A tryptophan marks one end of a long, largely hydrophobic stripe across the helices of the target, a phasin domain-containing protein from Gammaproteobacteria. Acidic side chains line one edge, and a two-helix minibinder of 65 residues was modelled along its length.

Target sequence: MPTFRPPDIDPTLTQEAQQVVNQASAQMDAWLTDSFAQLEREFEQGLETLKQQLETEKQAFIDEEKRRSEQLLSQLQQVKSASQYLTPMDPDQEQVIKQLANITEQAQQDLIAKQERWQNFGSKVVNIAHAGLKTLIKGAL

Starting binder: SMERTYNLIKRIIDLSLDAVELTKDYLKEHKKVGGKEKKKLKDDYLKELYKIVDKADDTVVILSQ

Predicted starting complex, target first:
């Protein structure tokens, strides 16, 4: 009848268990470092895209203001030219005045829409920057 | 004004890019050191990163006004 008690702890098994823990810890550190670097690169790419979009929006705004100014000046010259002659209550003069009112109203609506576009872009930038900065902090902890 | 809003948005982007460059430097140096030096490097990086975040938060507050 075998009466030998087995060893409670196999030294080879304990060493192998420690090696598995060490390997898992090293793999976790490598994975976290690679994930952090990837998040940093993605954040940088997003920020560079937003920077390019910001400059495009600025230039589009400047160009549109120049276009509106030229359009308004052209309309004023047309009214001036039409008013040089005798001015009965002419349907053509009423139509020119109506067109000036429509251009002014459209310019106001376009300005409001551009202000909303800038507000929405600012909110997008804030959201991306806050999320990215928080992620960098979390990743470094 | 639109110019003020542009400058504030640009500043938020530029501050966030500063954080990216700080992070690139940290990741480069992190590979070269171990032990206690790693902890100091991380603590110094976080300290500088929090300074940048504070400036960005201040800029966001101004933009919200």
């Amino acid at each position: 009848m075998p009466t030998f008690r087995p060893p409670d702890i196999d030294p080879t098994l304990t060493q192998e268990a420690q090696q598995v823990v060490n390997q898992a810890s090293a793999q976790m550190d490598a994975w976290l470092t690679d994930s952090f670097a990837q998040l940093e690169r993605e954040f940088e790419q997003g920020l560079e895209t937003l920077k390019q979009q910001l400059e495009t929006e600025k230039q589009a705004f400047i160009d549109e203001e120049k276009r509106r100014s030229e359009q308004l000046l052209s309309q004023l010259q047309q009214v001036k030219s039409a008013s040089q002659y005798l001015t009965p209550m002419d349907p053509d003069q009423e139509q020119v005045i109506k067109q000036l009112a429509n251009i002014t109203e459209q310019a106001q609506q376009d300005l409001i829409a551009k202000q909303e576009r800038w507000q929405n872009f600012g909110s997008k930038v804030v959201n991306i920057a806050h999320a990215g900065l928080k992620t960098l902090i979390k990743g470094a902890l | 004004s639109m110019e003020r809003t542009y400058n504030l948005i640009k500043r938020i982007i530029d501050l966030s890019l500063d954080a990216v460059e700080l992070t690139k430097d940290y990741l480069k140096e992190h590979k070269k050191v171990g032990g206690k030096e790693k902890k100091k490097l991380k603590d110094d990086y976080l300290k500088e990163l929090y300074k940048i975040v504070d400036k960005a938060d201040d800029t966001v507050v101004i933009l919200s006004q």

All structures, and every gain or loss in binding, came from computation, with no experiment to confirm them. Each round mutated the parent, meaning the best binder up to that point.

## Round 1: positions 14, 16 and 49

The first variant combined p.Asp14Leu, p.Ser16Asn and p.Leu49Gln. Binder Asp14 had grazed target Lys51, Ser16 had rested on target Phe43 and Leu47, and Leu49 on target Leu136 and Ile137. Predicted affinity rose sharply, and this became the parent.

The binder shifted. Asn16 met target Leu50 and Leu133 and hydrogen-bonded to the Ala129 backbone, Leu14 brushed target Glu42, and Gln49 kept only target Ile137. The gain may have reflected the new pose as a whole, and no single mutation could be credited.

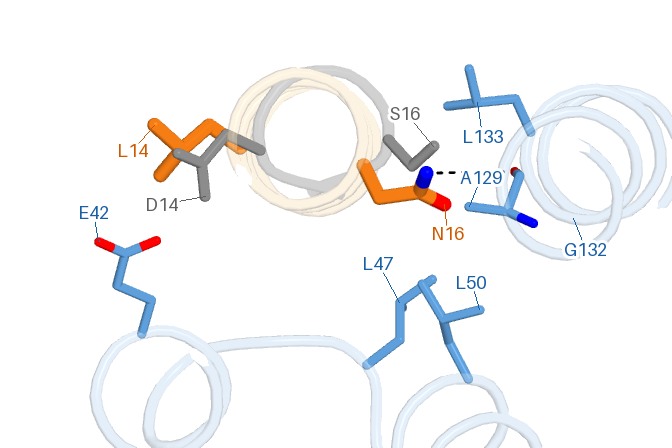
p.Ser16Asn and p.Asp14Leu near target Glu42, Leu50, Ala129 and Leu133, with the old binder overlaid on the new pose (old side chains gray, new orange, target blue). Dashes in these pictures mark polar contacts in a single prediction; the text goes by what most predictions agree on, which may be fewer bonds.

## Round 2: positions 3, 5 and 16

Next came p.Glu3Met, p.Thr5Tyr and p.Asn16Thr. Glu3 had skimmed target Trp31, Thr5 had leaned on target Trp118, and Asn16 had bonded to the backbone of target Ala129. The modelled interface deteriorated badly, leaving no reliable pose. Tyrosine might have crowded the tryptophan, but there were no contacts to check this against.

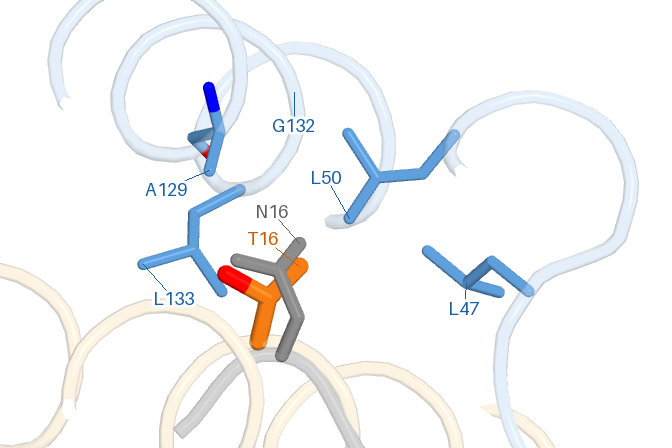
p.Asn16Thr overlaid on the parent's pose, near target Leu50, Ala129 and Leu133.

## Round 3: positions 30, 49 and 56

This round introduced p.His30Tyr, p.Gln49Leu and p.Ala56Val. His30 had lacked a steady partner, Gln49 had touched target Ile137, and Ala56 had just reached target His130 and Leu133. The modelled interaction got stronger, and all three were carried forward.

The pose moved again. Tyr30 hydrogen-bonded to target Asp29, Leu49 covered target Leu136 and Ile137, and Val56 settled on target Leu133. Fuller hydrophobic packing and the added polar contact plausibly shared the benefit.

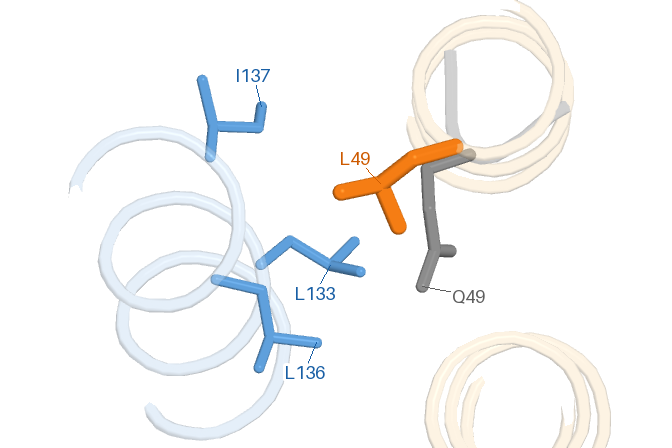
p.Gln49Leu beside target Leu133, Leu136 and Ile137, with the old binder overlaid on the new pose.

## Round 4: positions 6, 14 and 17

The mutations were p.Tyr6Arg, p.Leu14Glu and p.Leu17Val. Tyr6 had lain among target Leu54, Lys58 and Trp118, hydrogen-bonding to Glu55. Leu14 had been free, and Leu17 had touched target Leu47. Predicted affinity fell steeply, and the binder could not be placed with confidence. Losing the well-embedded aromatic ring seemed the likeliest cause.

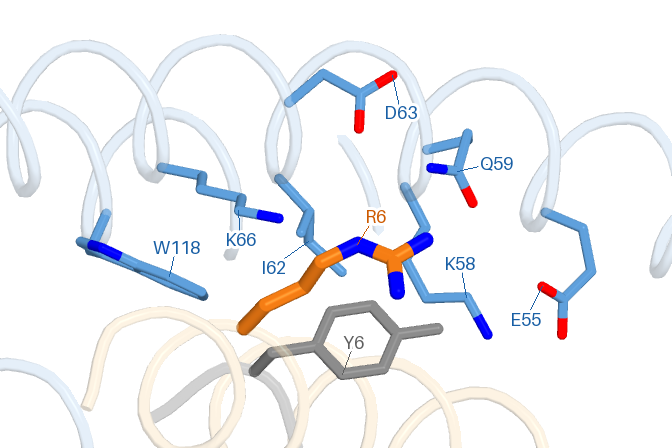
p.Tyr6Arg beside target Glu55, Lys58 and Trp118.

## Round 5: positions 17 and 27

With p.Leu17Phe and p.Leu27Lys, one leucine was taken from target Leu47 and another from target Phe36 and Ala37. The modelled interaction got much weaker. Phe17 kept its partner and added target Glu48, while Lys27 traded its packing for a salt bridge to target Glu40. An exposed ion pair was probably poor compensation for a hydrophobic contact, although the phenylalanine may also have contributed.

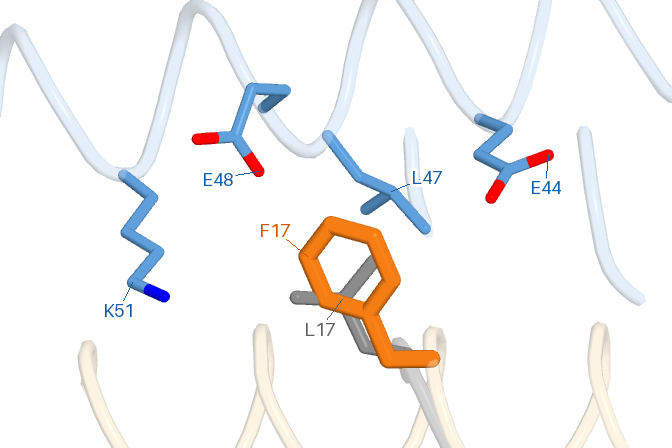
p.Leu17Phe among target Glu44, Leu47, Glu48 and Lys51.

## Round 6: positions 2, 16 and 50

Here p.Met2Phe accompanied p.Asn16Thr and p.Tyr50Phe. Met2 had contacted target Phe61 and Trp118; Asn16, target Phe43, Leu47, Ala129 and Leu133; and Tyr50, target Ile137. Predicted affinity was essentially unchanged, so the parent stayed. Each replacement kept those partners, and Phe2 added target Lys58, suggesting that these sites accepted side chains of similar character.

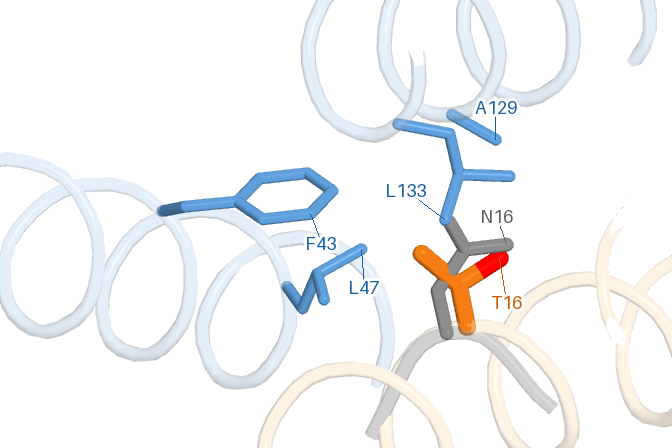
p.Asn16Thr among target Phe43, Leu47, Ala129 and Leu133.

## Round 7: positions 9, 24 and 38

This variant carried p.Ile9Lys, p.Lys24Leu and p.Lys38Arg. Ile9 had nestled among target Leu54, Trp118, Phe121, Gly122 and Val125, while Lys24 and Lys38 had formed salt bridges with target Glu44 and Asp29, respectively. The modelled interface deteriorated severely, and no trustworthy pose emerged. Burying a charge in the nonpolar pocket was probably costly, perhaps compounded by removing the charge at 24.

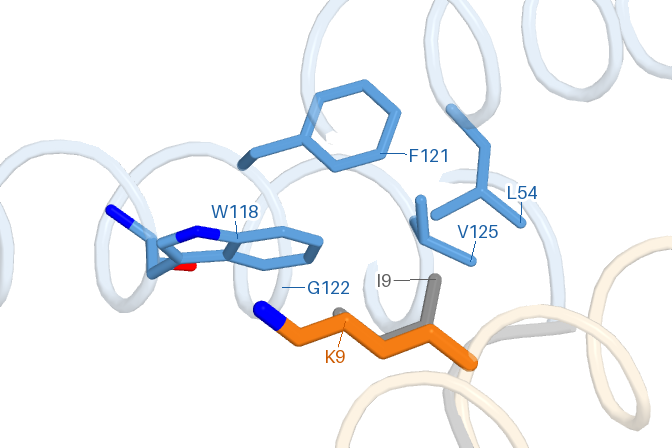
p.Ile9Lys overlaid on the parent's pose, among target Leu54, Trp118, Phe121 and Val125.

## Round 8: positions 46 and 49

On the second helix, p.Leu46Val and p.Leu49Phe replaced one leucine lying on target Ala140 and another on target Leu136 and Ile137. A large fall in predicted affinity followed. Val46 moved to target Leu141 and Phe49 added target Leu133, but first-helix contacts were lost, including Ile13 with target Leu54 and Tyr26 with target Phe36. The larger ring may have pried that helix away.

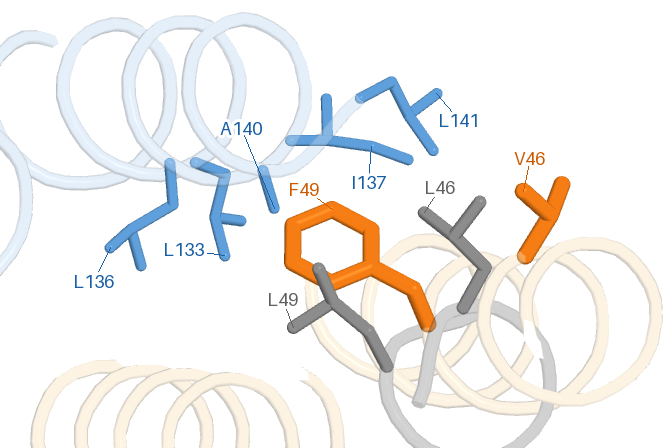
p.Leu49Phe and p.Leu46Val against target Leu133, Leu136, Ile137, Ala140 and Leu141.

## Round 9: positions 12 and 19

The pair p.Ile12Trp and p.Ala19Phe altered a residue resting on target Val125 and one just within reach of target Leu133 and Leu136. The modelled interaction became far weaker, with no dependable pose. Both positions faced the target, so there was presumably too little room for one or both rings.

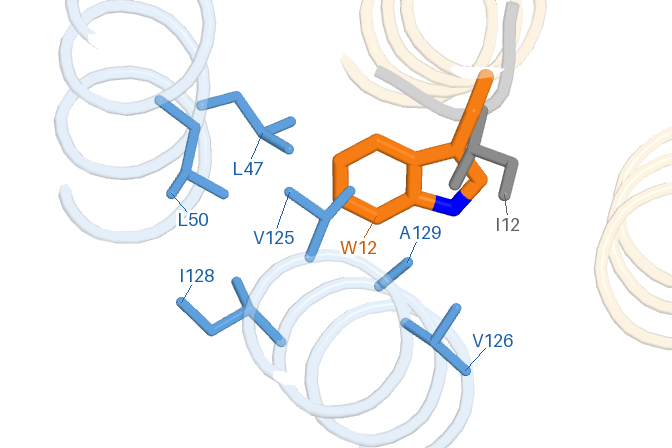
p.Ile12Trp overlaid on the parent's pose, near target Leu50, Val125 and Ala129.

## Round 10: positions 27, 30 and 63

Then came p.Leu27Phe, p.Tyr30Phe and p.Leu63Ile. Leu27 had covered target Phe36 and Ala37, Tyr30 had bonded to target Asp29, and Leu63 had grazed target Val126. Predicted affinity fell heavily, and the binder's placement became uncertain. Extra bulk at 27 or the missing hydroxyl at 30 could have been responsible.

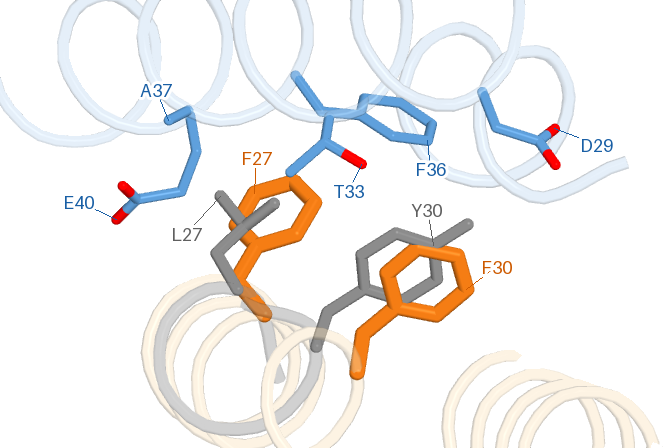
p.Leu27Phe and p.Tyr30Phe near target Asp29, Thr33, Phe36 and Ala37.

## Round 11: positions 16, 20 and 60

This round joined p.Asn16Ile, p.Val20Ile and p.Val60Asn. Asn16 had sat amid target Phe43, Leu47, Ala129 and Leu133, Val20 against target Glu40, Phe43 and Glu44, and Val60 on target Val126. The modelled interface deteriorated greatly and gave no credible pose. Two isoleucines a turn apart may have overfilled the centre, though the asparagine's part could not be separated.

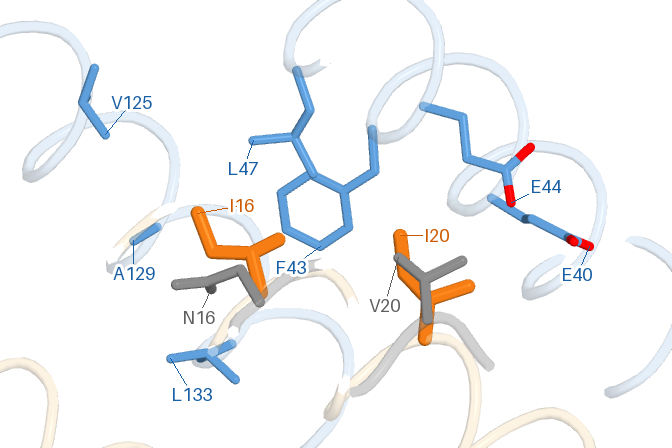
p.Asn16Ile and p.Val20Ile near target Glu40, Phe43, Leu47 and Leu133.

## Round 12: positions 6, 10 and 20

The set was p.Tyr6Asp, p.Lys10Leu and p.Val20Lys. Tyr6 and Lys10 had shared target Leu54, the tyrosine also bonding to target Glu55, and Val20 had abutted target Phe43 and its flanking glutamates. Predicted affinity fell a long way, and no pose was convincing. Aspartate probably sacrificed ring packing while repelling Glu55, and lysine may have fitted the valine's site poorly.

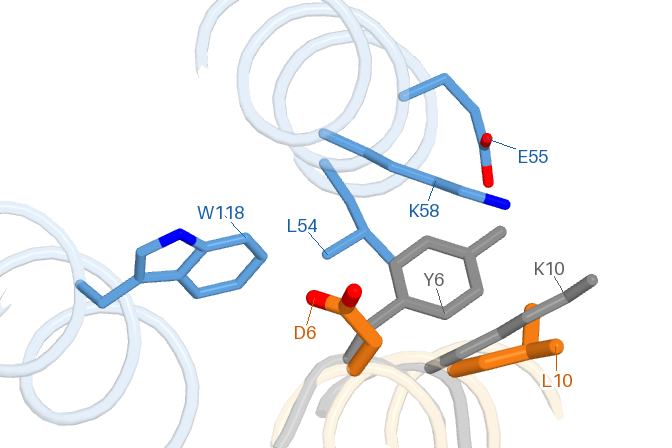
p.Tyr6Asp and p.Lys10Leu overlaid on the parent's pose, beside target Leu54, Glu55, Lys58 and Trp118.

## Round 13: positions 2, 19 and 27

Here p.Met2Phe and p.Leu27Lys returned with p.Ala19Gly. Met2 had touched target Phe61 and Trp118, Leu27 target Phe36 and Ala37, and Ala19, faintly, target Leu133 and Leu136. The modelled interaction got weaker.

Phe2 again added target Lys58 and Lys27 again paired with target Glu40, while binder Thr23 lost its packing. Since Phe2 had been tolerated earlier, suspicion fell on the lysine or the helix-loosening glycine.

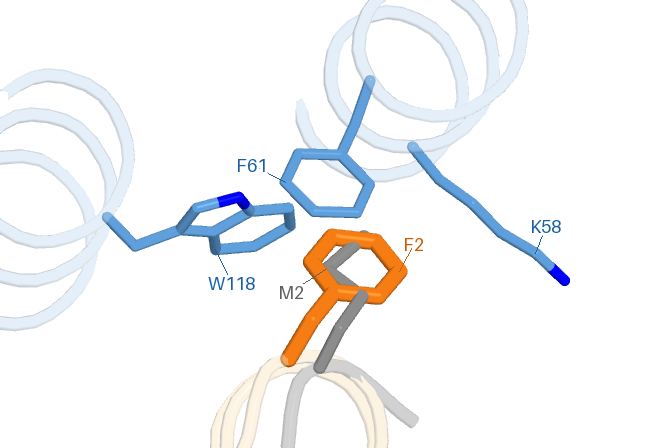
p.Met2Phe beside target Lys58, Phe61 and Trp118.

## Round 14: positions 16 and 64

This variant paired p.Asn16Ser with p.Ser64Phe. Asn16 had contacted target Phe43, Leu47, Ala129 and Leu133, whereas Ser64 had made no lasting contact. The modelled interface improved, and both mutations entered the parent.

Ser16 touched only target Leu47, and Phe64 lay on target Ser123 and Val126. The ring may have usefully extended the interface, or the smaller serine may have eased the fit at its centre.

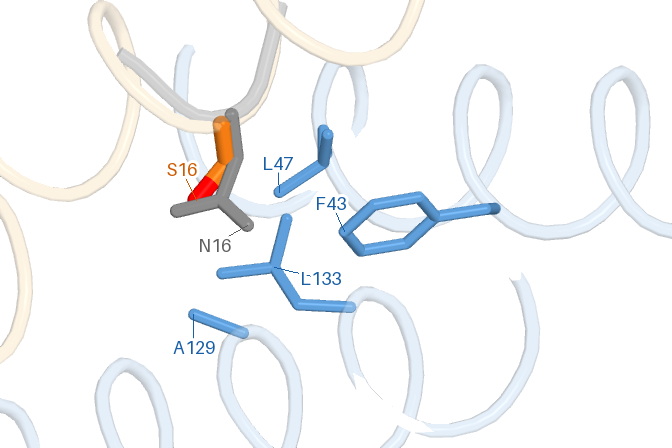
p.Asn16Ser among target Phe43, Leu47, Ala129 and Leu133.

## Round 15: positions 26, 31 and 45

Next were p.Tyr26Met, p.Lys31Arg and p.Tyr45Met. Both tyrosines had pressed on target Phe36, Tyr45 also on target Ala140, and Lys31 had brushed target Thr33. Predicted affinity fell sharply. In a shifted pose, Met26 and Arg31 found no steady partners and Met45 retained only Ala140. Loss of the aromatic cluster around Phe36 was the probable cause.

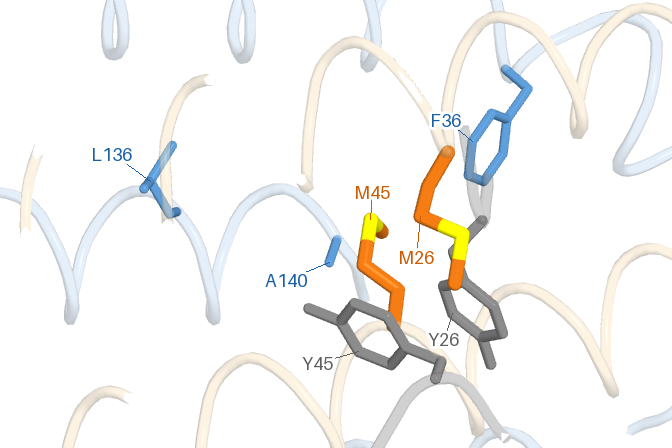
p.Tyr45Met and p.Tyr26Met near target Phe36, Leu136 and Ala140.

## Round 16: positions 2, 14 and 57

Tyrosines arrived through p.Met2Tyr, p.Leu14Tyr and p.Asp57Tyr. Met2 had lain on target Phe61 and Trp118, Leu14 had skimmed target Lys51, and Asp57 had hydrogen-bonded to target His130. The modelled interaction got far weaker, without a settled pose. Position 2 had accepted a ring before and 14 was peripheral, which pointed tentatively to 57.

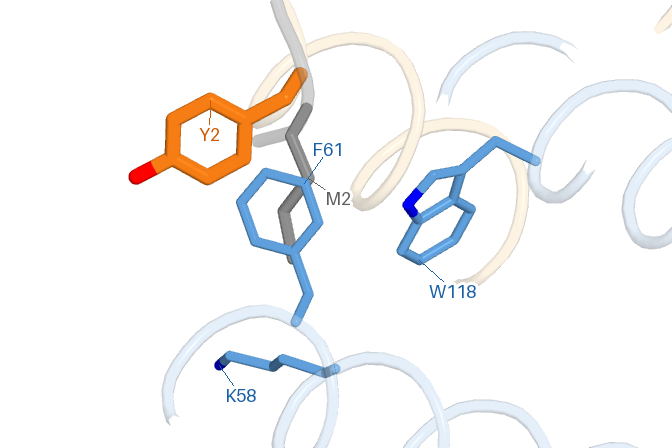
p.Met2Tyr overlaid on the parent's pose, beside target Lys58, Phe61 and Trp118.

## Round 17: positions 23, 27 and 42

The mutations were p.Thr23Pro, p.Leu27Trp and p.Lys42Ile. Thr23 had met target Phe36 and Glu40, Leu27 target Phe36 and Ala37, and Lys42, marginally, target Ala140. The modelled interface deteriorated drastically, and its geometry was unreliable. Proline probably distorted the first helix, and tryptophan may have been too large.

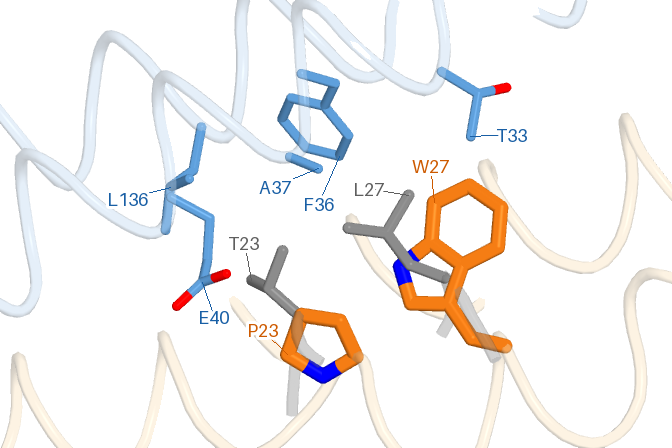
p.Leu27Trp and p.Thr23Pro overlaid on the parent's pose, near target Phe36, Ala37 and Glu40.

## Round 18: positions 14 and 60

With p.Leu14Asp and p.Val60Thr, the changes fell on a residue grazing target Lys51 and one resting on target Val126. Predicted affinity held about level, and the parent was retained. Asp14 made no steady contact, while Thr60 stayed on Val126, probably because threonine preserves valine's branched shape.

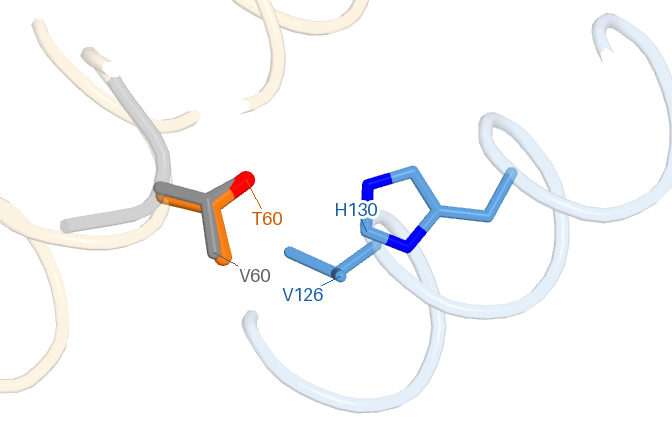
p.Val60Thr beside target Val126 and His130.

## Round 19: positions 17, 46 and 49

This variant combined p.Leu17Arg, p.Leu46Met and p.Leu49Trp. Leu17 had touched target Leu47, Leu46 target Ala140, and Leu49 target Leu136 and Ile137. The modelled interaction got weaker.

Arg17 kept its partner, Met46 reached target Ile137 and Leu141, and Trp49 covered target Leu133 and Ile137. However, binder Tyr26 and Leu27 lost target Phe36 and Ala37, respectively. As in round 8, bulk at 49 may have displaced the first helix.

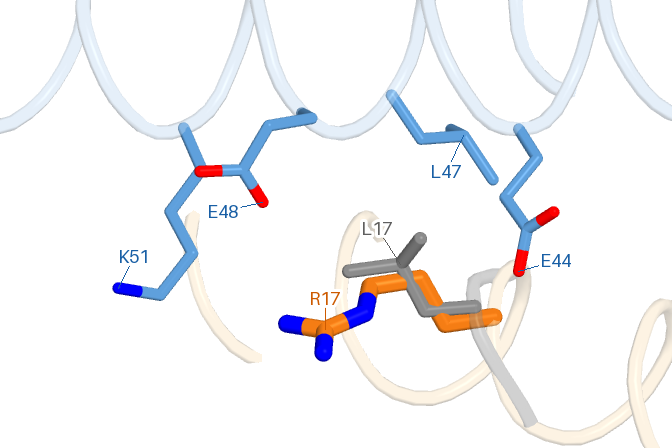
p.Leu17Arg among target Glu44, Leu47, Glu48 and Lys51.

## What the predictions favored

The best design was the round 14 variant: SMERTYNLIKRIILLSLDAVELTKDYLKEYKKVGGKEKKKLKDDYLKELYKIVDKVDDTVVILFQ

It differed from the start by p.Asp14Leu, p.His30Tyr, p.Ala56Val and p.Ser64Phe, with far higher predicted affinity and a confidently modelled interface.

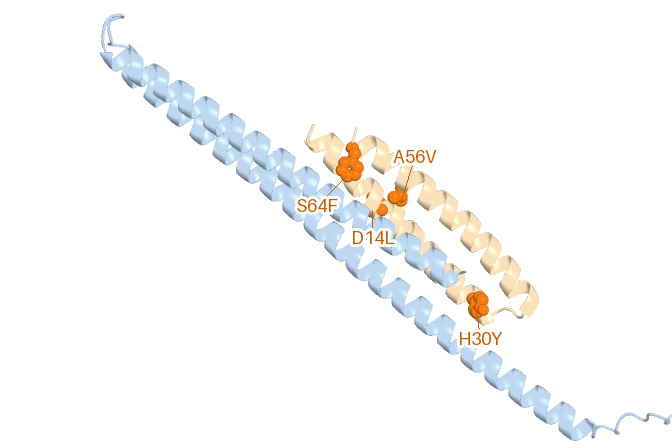
The whole final complex, with the target pale blue, the binder pale orange and side chains that differ from the start as orange spheres.

The predictions favored a closely fitted hydrophobic face. On the binder's first helix, that meant Tyr6 and aliphatic Ile9 beside target Trp118, followed by Ile12, Ile13, Leu17 and Val20, with small side chains at 16 and 19. Target Phe36 was best served by binder Thr23 and Leu27 together with the rings of Tyr26 and Tyr45. The second helix offered Leu46, Leu49 and Val56 to the stretch from target Leu133 to Ala140, and Phe64 to target Val126.

Polar partners belonged at the rim, with binder Tyr30 and Lys38 at target Asp29, Lys24 at target Glu44, and Asp57 at target His130. Binder position 14 took leucine or aspartate, and 2, 50 and 60 tolerated conservative replacements. Because mutations always came in groups, individual preferences remained inferences. Taken together, the predictions argued against putting charges in hydrophobic sites, forcing large rings into places already filled by aliphatic side chains, and placing proline or glycine within the first helix.